User: The target is the toxin component of a toxin-antitoxin system from Actinomycetota.

Target sequence: MNVLGEVLVEPNALKHGLSPEEVRYAWDTPIACRQRNGQDDPPIWIAVGVLPDGRLAELVAFEDRQGRWRVFHAMTPPTKKFQRELRLNRR

Starting nanobody sequence: QVQLVESGGALVQPGGSLRLSCAASGFTGSINNARWYRQAPGKEREWVAGMMIPPGHKSYEDSVKGRFTISRDDARNTVYLQMNSLKPEDTAVYYCNVGFGDTYWGQGTQVTVSS

Folding the sequences together gives this model.
Amino acid sequence: MNVLGEVLVEPNALKHGLSPEEVRYAWDTPIACRQRNGQDDPPIWIAVGVLPDGRLAELVAFEDRQGRWRVFHAMTPPTKKFQRELRLNRR
Amino acid sequence: QVQLVESGGALVQPGGSLRLSCAASGFTGSINNARWYRQAPGKEREWVAGMMIPPGHKSYEDSVKGRFTISRDDARNTVYLQMNSLKPEDTAVYYCNVGFGDTYWGQGTQVTVSS
Repeated sequence: MNVLGEVLVEPNALKHGLSPEEVRYAWDTPIACRQRNGQDDPPIWIAVGVLPDGRLAELVAFEDRQGRWRVFHAMTPPTKKFQRELRLNRR
Repeated sequence: QVQLVESGGALVQPGGSLRLSCAASGFTGSINNARWYRQAPGKEREWVAGMMIPPGHKSYEDSVKGRFTISRDDARNTVYLQMNSLKPEDTAVYYCNVGFGDTYWGQGTQVTVSS
């Protein structure tokens, strides 16, 4: 049975050509991940993760009340702006 | 092939403590995203705790918050669930889950909290 897993890929996350399987893999293999600064509810998290073929992807997600990660943005390669935000979001 | 083995389940009295372990193998690298679930007889499987490293974020289902702690030993590819102040309603089979693009489950370990 294909159980809906702990990483749910929202339709918008597929717009840049990554498959749901690739997005879930990258979310589960992060090299950096931080909570975005701000007052989002639920809080927004950003990450750079490793795709199955070794490329890097940028990802944006939130954690729902059942502990599931819902990824709503994913693309490769990560932009410089995104990489900068990832490091700056720890302030 | 990722393989998971849960252990540490036992029969304990209310107020007792247990430490569950989840040993993972069949992959290279670190466990970055780990979760614990439980399923009581006649009930749906429910999420208990989760952990994401980086950055070390941990989250818990409301009924276990303050009593349970999820942790990781990276050197041993093992995830733990420390369960304190156990209650009869914590009785369940506990399952761990680590993510690597696919969802992997072990056999589970039985925790019984009874007088």

Advisor: All structures and mutation effects discussed here are inferred from a model's predictions, not measured.

User: What does I53V do to the nanobody, numbering sequentially along the chain?

Advisor: I53, in CDR2, only grazes the target's P30. The mutation is predicted to be harmless but brings no gain, so I53 stays. Valine grazes P30 too, which suggests the extra carbon of isoleucine contributes little.

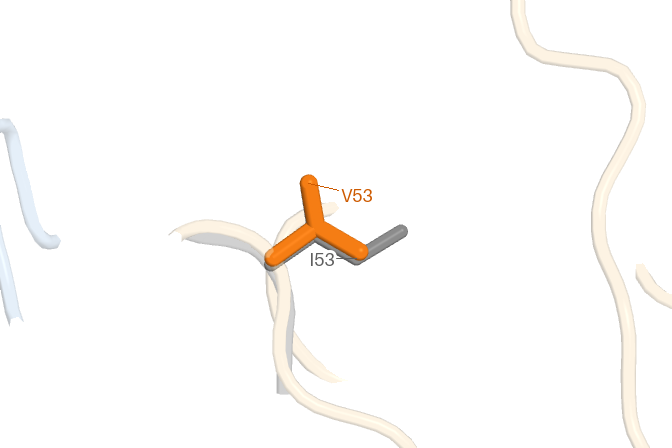
Close-up of I53V, with the old side chain gray and the new one orange; target residues, blue in these close-ups, are too distant to appear here. Each close-up shows one of several predicted models, with close polar atoms joined by dashes; the text follows the consensus of the predictions, so the two can differ.

User: What about G101N?

Advisor: G101, in CDR3, lightly brushes the target's R24, Y25 and D28. The variant ranks far lower and is dropped. The model cannot place it reliably on the target, so crowding against this helix is only a possible explanation.

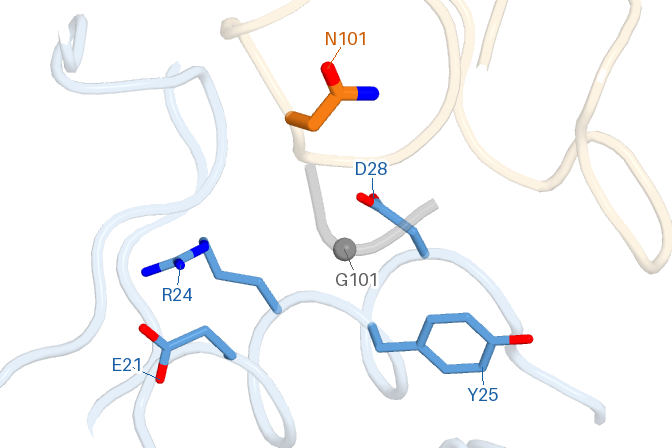
G101N overlaid on the earlier design's pose, with target residues E21, R24, Y25 and D28.

User: How does G99R fare?

Advisor: G99, also in CDR3, has marginal contact with the target's D28. The mutation is predicted to be harmful, and glycine stays. Arginine forms a salt bridge with D28 but also approaches the target's positive R24. The binder's R35 loses its own bridge to D28, and its N32 leaves target P30. Repulsion and displaced contacts may outweigh the new pairing.

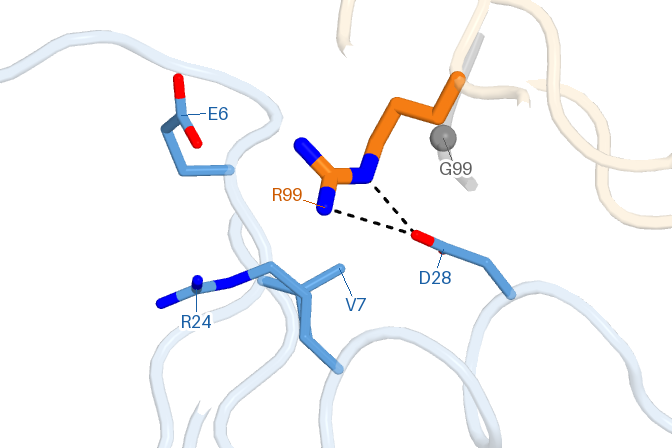
G99R with target residues E6, V7, R24 and D28.

User: And S59D?

Advisor: S59, in CDR2, hydrogen-bonds to the target's E63. By the model, this variant is much less likely to bind, so it is set aside. No dependable arrangement of the complex emerges. A likely cause is that a hydrogen-bond donor gives way to a negative charge beside a glutamate.

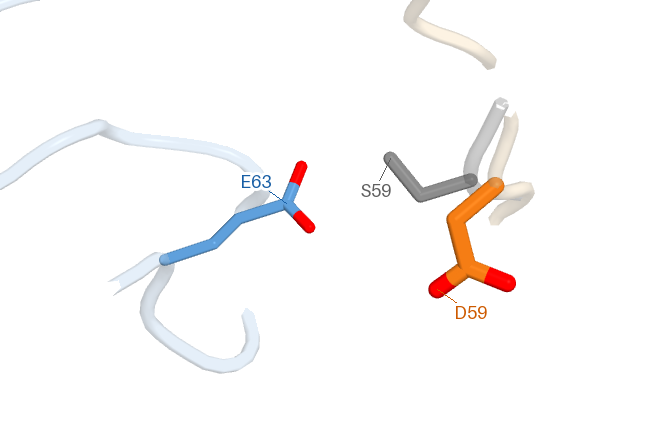
S59D overlaid on the earlier design's pose, with target residue E63.

User: What happens with G101D?

Advisor: This again replaces the glycine skimming the target's R24, Y25 and D28. The variant ranks far lower, leaving the starting sequence as the best design so far. Its placement is uncertain. Aspartate might repel D28, but neutral asparagine also fares badly, so charge alone is unlikely to explain it.

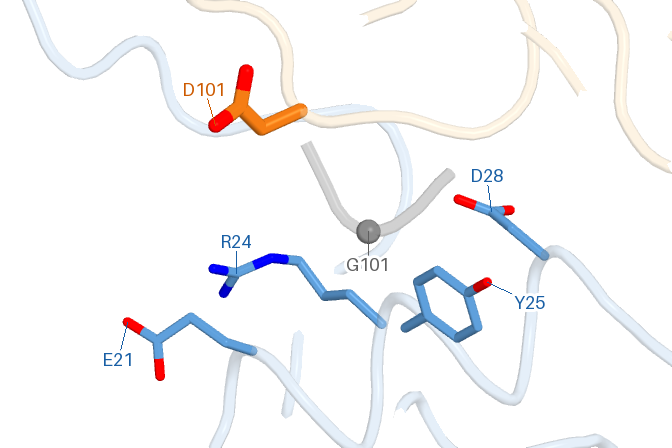
G101D overlaid on the earlier design's pose, with target residues E21, R24, Y25 and D28.

User: What does P54V do?

Advisor: P54, in CDR2, rests against the target's P30 and A32. The mutation is predicted to be helpful and is carried forward. Valine meets the same residues, so the contacts alone do not explain the gain. Its branched side chain may fit this small nonpolar patch better, or removing the proline ring may let the loop relax.

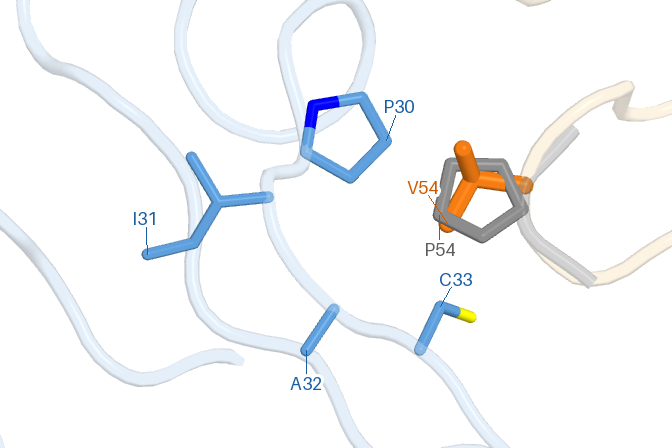
P54V with target residues P30, I31, A32 and C33.

User: How about H57Y?

Advisor: H57, in CDR2, lies against the target's W45 and W69 and hydrogen-bonds to its E63. The variant ranks higher and becomes the best design so far, carrying both P54V and H57Y. Tyrosine preserves those interactions and also presses against E63. Its larger ring probably fills the space beside the tryptophans while its hydroxyl supplies a donor for the glutamate.

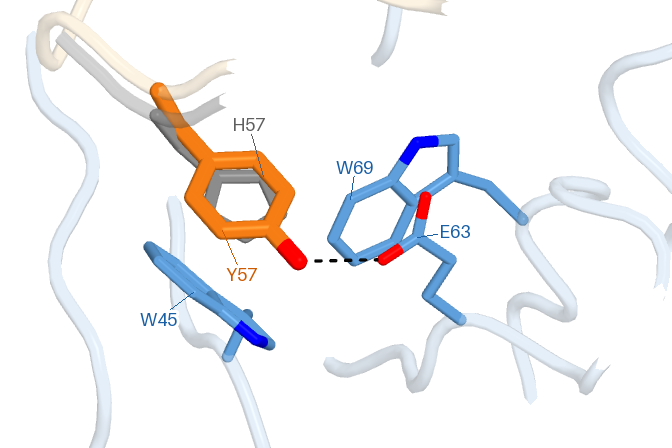
H57Y with target residues W45, E63 and W69.

User: What is the effect of M52R?

Advisor: In the best design so far, M52 of CDR2 nestles among the target's W27, W45 and W69. The mutation is predicted to be very harmful, so methionine stays. Arginine still touches W27 and W69, but not W45. It hydrogen-bonds to the W27 backbone, while the binder's N33 loses its bond there. This aromatic patch probably suits a flexible, nonpolar side chain better than a charge that is costly to bury.

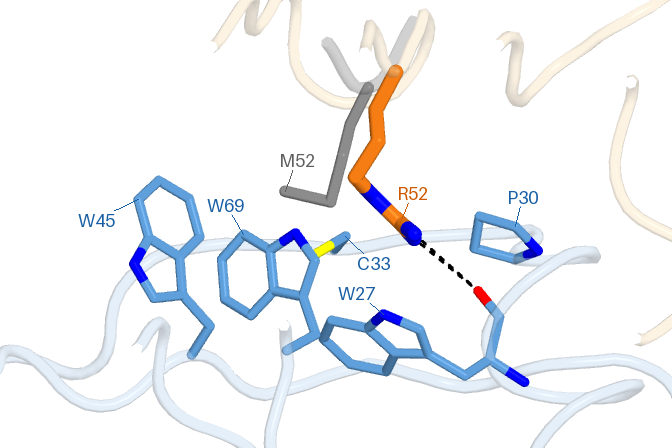
M52R with target residues W27, P30, C33, W45 and W69.

User: And P55L?

Advisor: P55, in CDR2, sits against the target's C33 and W45. The variant ranks far lower and is discarded. Leucine keeps only the C33 contact. Nearby, binder M52 trades target W45 for C33, binder V54 leaves target A32, and binder N33 no longer rests on target D28. Proline's compact ring may hold the loop in a shape that seats its neighbours.

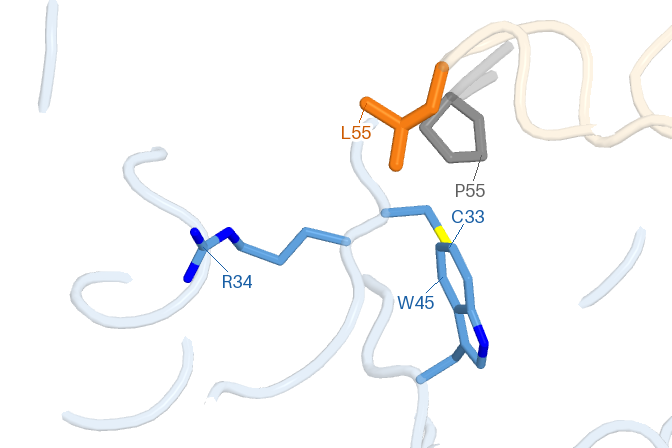
P55L with target residues C33, R34 and W45.

User: What comes of Y57F?

Advisor: The binder's Y57 contacts the target's W45, E63 and W69, with a hydrogen bond to E63. The variant is much less likely to bind, by the model, and tyrosine is retained. There is no trustworthy pose to inspect, but phenylalanine lacks only the hydroxyl, which points to the E63 bond as important.

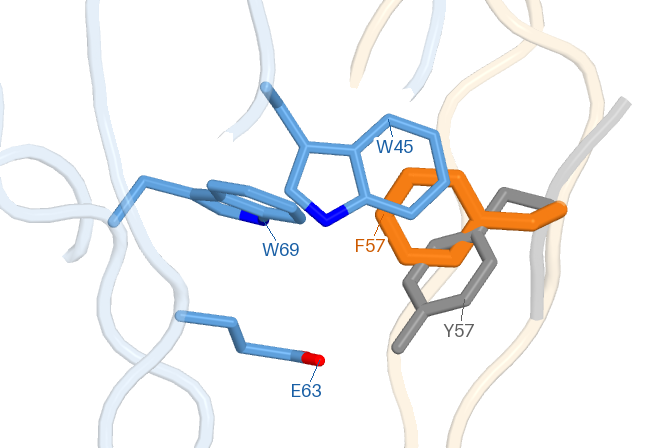
Y57F overlaid on the earlier design's pose, with target residues W45, E63 and W69.

User: How does G99Q compare?

Advisor: The binder's G99 just reaches the target's D28. The variant ranks lower and is not kept. Glutamine leans on target E6 and V7, and binder T103 settles against target G5. Binder R35 gives up its D28 salt bridge and bonds to the backbone of target E6 and G67, while binder N33 loses contacts with target W27 and D28. As with arginine, a long side chain here seems to disturb its neighbours.

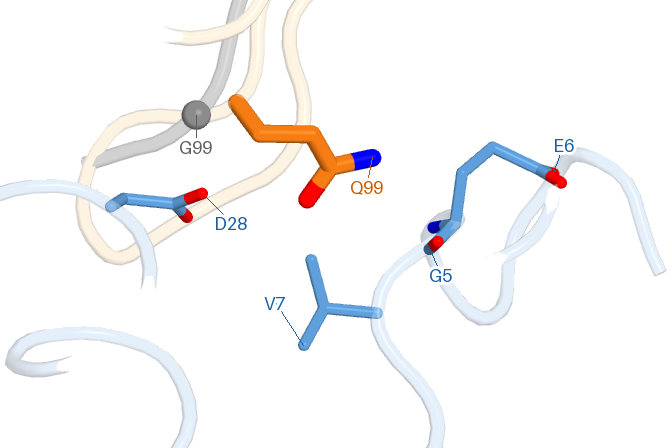
G99Q with target residues G5, E6, V7 and D28.

User: What about G101H?

Advisor: In the best design so far, the backbone of G101 hydrogen-bonds to the target's R24 and D28. The mutation is predicted to be harmless, though without benefit, so glycine stays. Histidine makes no consistent target contact, and binder R35 loses its salt bridge to D28. Glycine is therefore not essential here. The contacts do not explain why histidine is tolerated when asparagine and aspartate are not, although those variants lack P54V and H57Y.

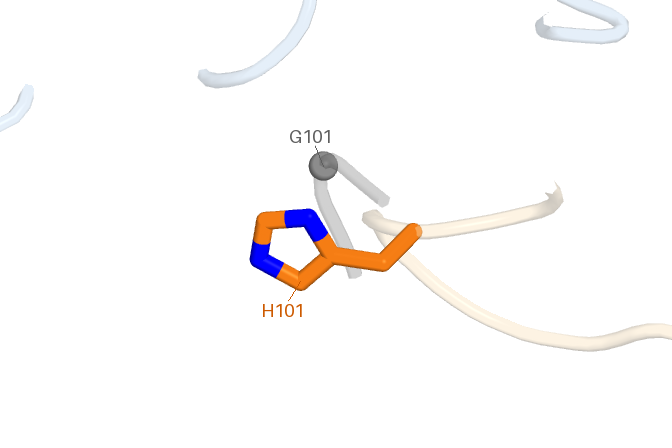
G101H with the old binder overlaid on the new pose and no target residue near enough to draw.

User: What does T103S change?

Advisor: T103, in CDR3, makes glancing contact with the target's G5 and E6. The variant ranks higher, so T103S joins P54V and H57Y in the best design so far. Serine only brushes E6, while target D28 loses its close packing with binder N33 and its salt bridge with binder R35. These changes offer no clear reason for the gain, but they suggest that the bridge is dispensable.

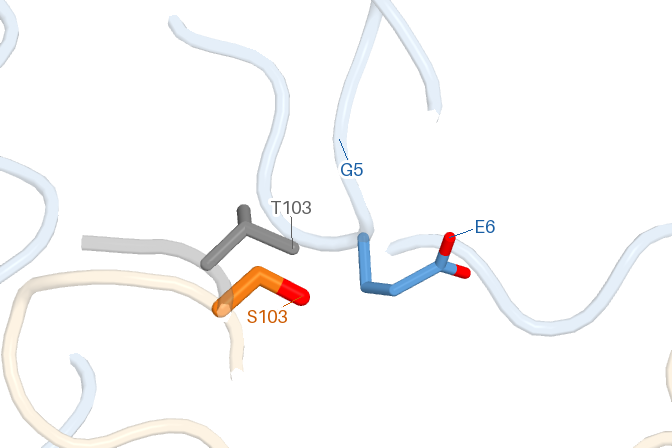
T103S with target residues G5 and E6.

User: And Y57P?

Advisor: The binder's Y57 lies across the target's W45 and W69 and bonds to its E63. The mutation is predicted to be very harmful and is rejected. The model finds no convincing way to seat this variant. Proline offers neither an aromatic face nor a donor, and it may also distort the backbone.

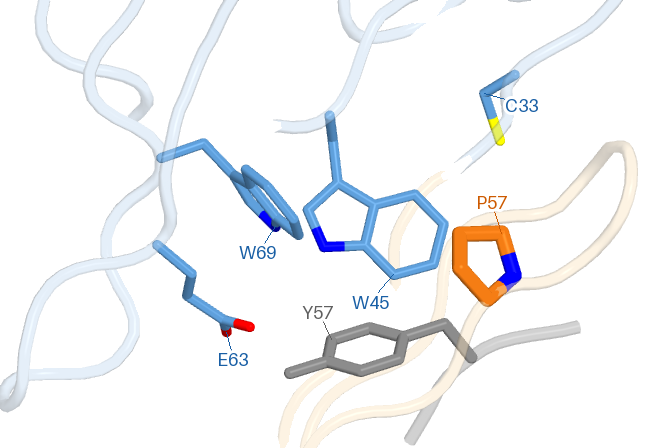
Y57P with target residues C33, W45, E63 and W69.

User: What does Y57F do now that T103S is present?

Advisor: Y57 still touches the target's W45, E63 and W69 and hydrogen-bonds to E63. The variant again ranks far lower, and Y57 remains. Its placement is again unreliable, reinforcing the inference that an aromatic ring without a polar group is insufficient.

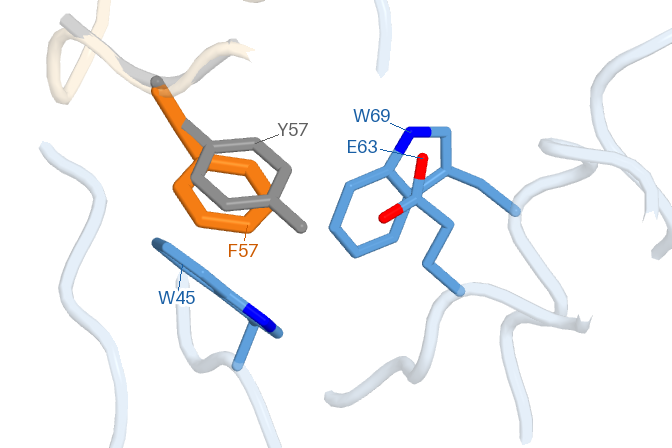
Y57F overlaid on the earlier design's pose, beside target residues W45, E63 and W69.

User: How does S59R fare?

Advisor: The binder's S59 donates a hydrogen bond to the target's E63. By the model, the variant is far less likely to bind, so serine stays. Arginine forms a salt bridge with E63, and binder N33 and R35 regain their contacts with target D28. However, binder Y37 loses both its hydrogen bond and its packing with target E6, and binder M52 leaves target W27. Accommodating the long side chain probably shifts the binder, despite the favorable charge.

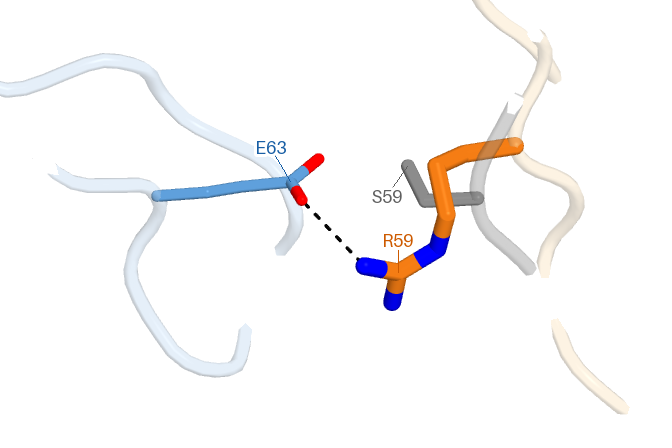
S59R with target residue E63.

User: What happens with Y57H?

Advisor: This restores the original residue where tyrosine meets the target's W45, E63 and W69. The variant ranks about the same, and Y57 is kept. Histidine retains the tryptophan contacts and the E63 hydrogen bond. Target E6 gains contact with binder N97 and a hydrogen bond with binder S103, while losing its bond to binder Y37. That rearrangement may offset tyrosine's earlier advantage, and either ring appears to supply the needed chemistry.

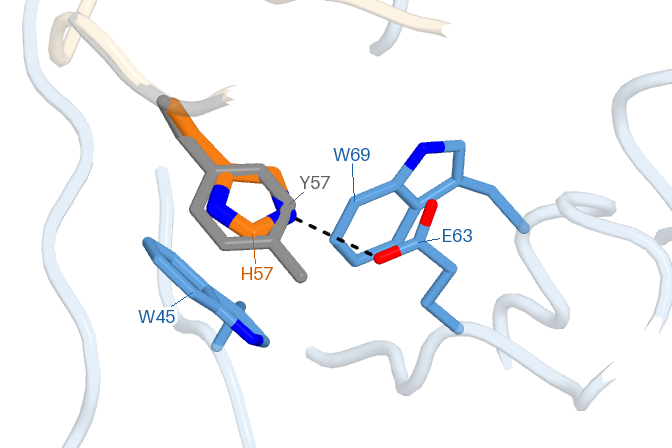
Y57H with target residues W45, E63 and W69.

User: How about Y57I?

Advisor: The same tyrosine, resting on the target's W45 and W69 and bonded to its E63, becomes isoleucine. The mutation is predicted to be strongly harmful and is dropped. The modelled complex is too uncertain to read, but the result fits the idea that nonpolar bulk cannot replace a hydrogen-bonding ring.

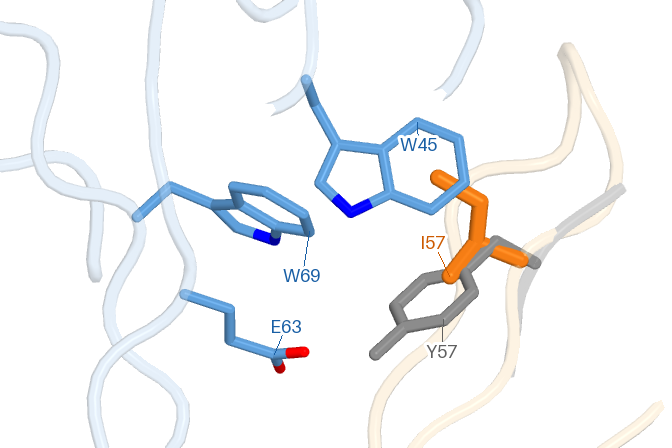
Y57I with target residues W45, E63 and W69.

User: What does N32A do?

Advisor: N32, in CDR1, leans against the target's P30. The variant ranks far lower, so asparagine stays. Alanine still touches P30, but the backbones of binder F100 and G101 lose their hydrogen bonds to target D28, and binder Y57 sits less snugly against target E63. Binder R35 regains its D28 bridge and binder M52 reaches target C33, evidently without compensating. Asparagine may help position CDR3, an indirect role that its own target contact would not reveal.

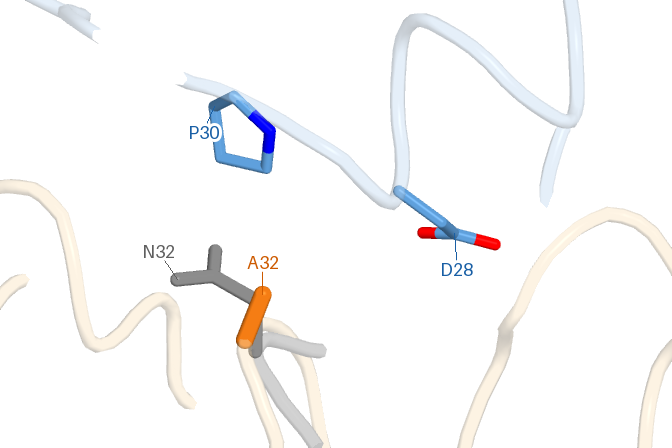
N32A with target residues D28 and P30.

User: Which design comes out best overall?

Advisor: The design carrying P54V, H57Y and T103S ranks far higher than the start, and its interface is predicted with confidence.

Final sequence: QVQLVESGGALVQPGGSLRLSCAASGFTGSINNARWYRQAPGKEREWVAGMMIVPGYKSYEDSVKGRFTISRDDARNTVYLQMNSLKPEDTAVYYCNVGFGDSYWGQGTQVTVSS

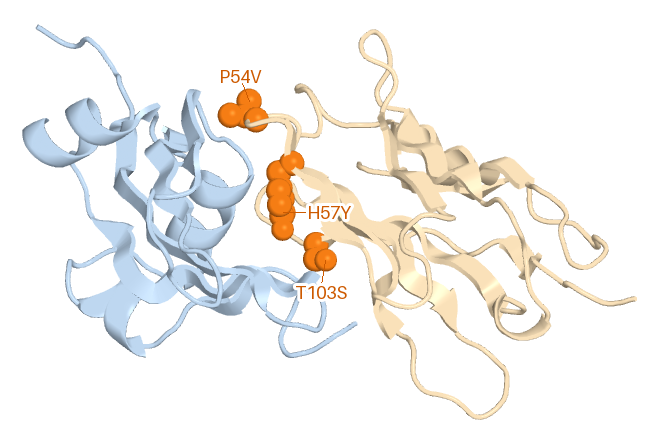
The whole final complex, with the target pale blue, the binder pale orange and the side chains changed by P54V, H57Y and T103S as orange spheres.

User: What does this target want from a binder?

Advisor: The predictions favor a CDR2 that covers the target's nonpolar surface and offers hydrogen bonds to its E63. That means flexible, uncharged M52 among the target's W27, W45 and W69, valine at 54 against its P30 and A32, and proline at 55 against its C33 and W45. Binder position 57 does best with a ring that can hydrogen-bond to E63, either tyrosine or histidine, and position 59 with a small donor such as serine.

Around this core, the favored design keeps N32 against target P30, N33 bonded to target W27 and D28, and the backbones of F100 and G101 bonded to target D28. The binder's R35, Y37 and W105 meet target E6, and its W47 covers target Q66 and G67. In CDR3, glycine is preferred at 99, and serine over threonine at 103.

The predictions disfavor arginine at binder position 52, leucine at 55, side chains without a donor at 57, aspartate or arginine at 59, alanine at 32, long side chains at 99, and asparagine or aspartate at 101. They also favor preserving the existing fit over adding a salt bridge that displaces other contacts.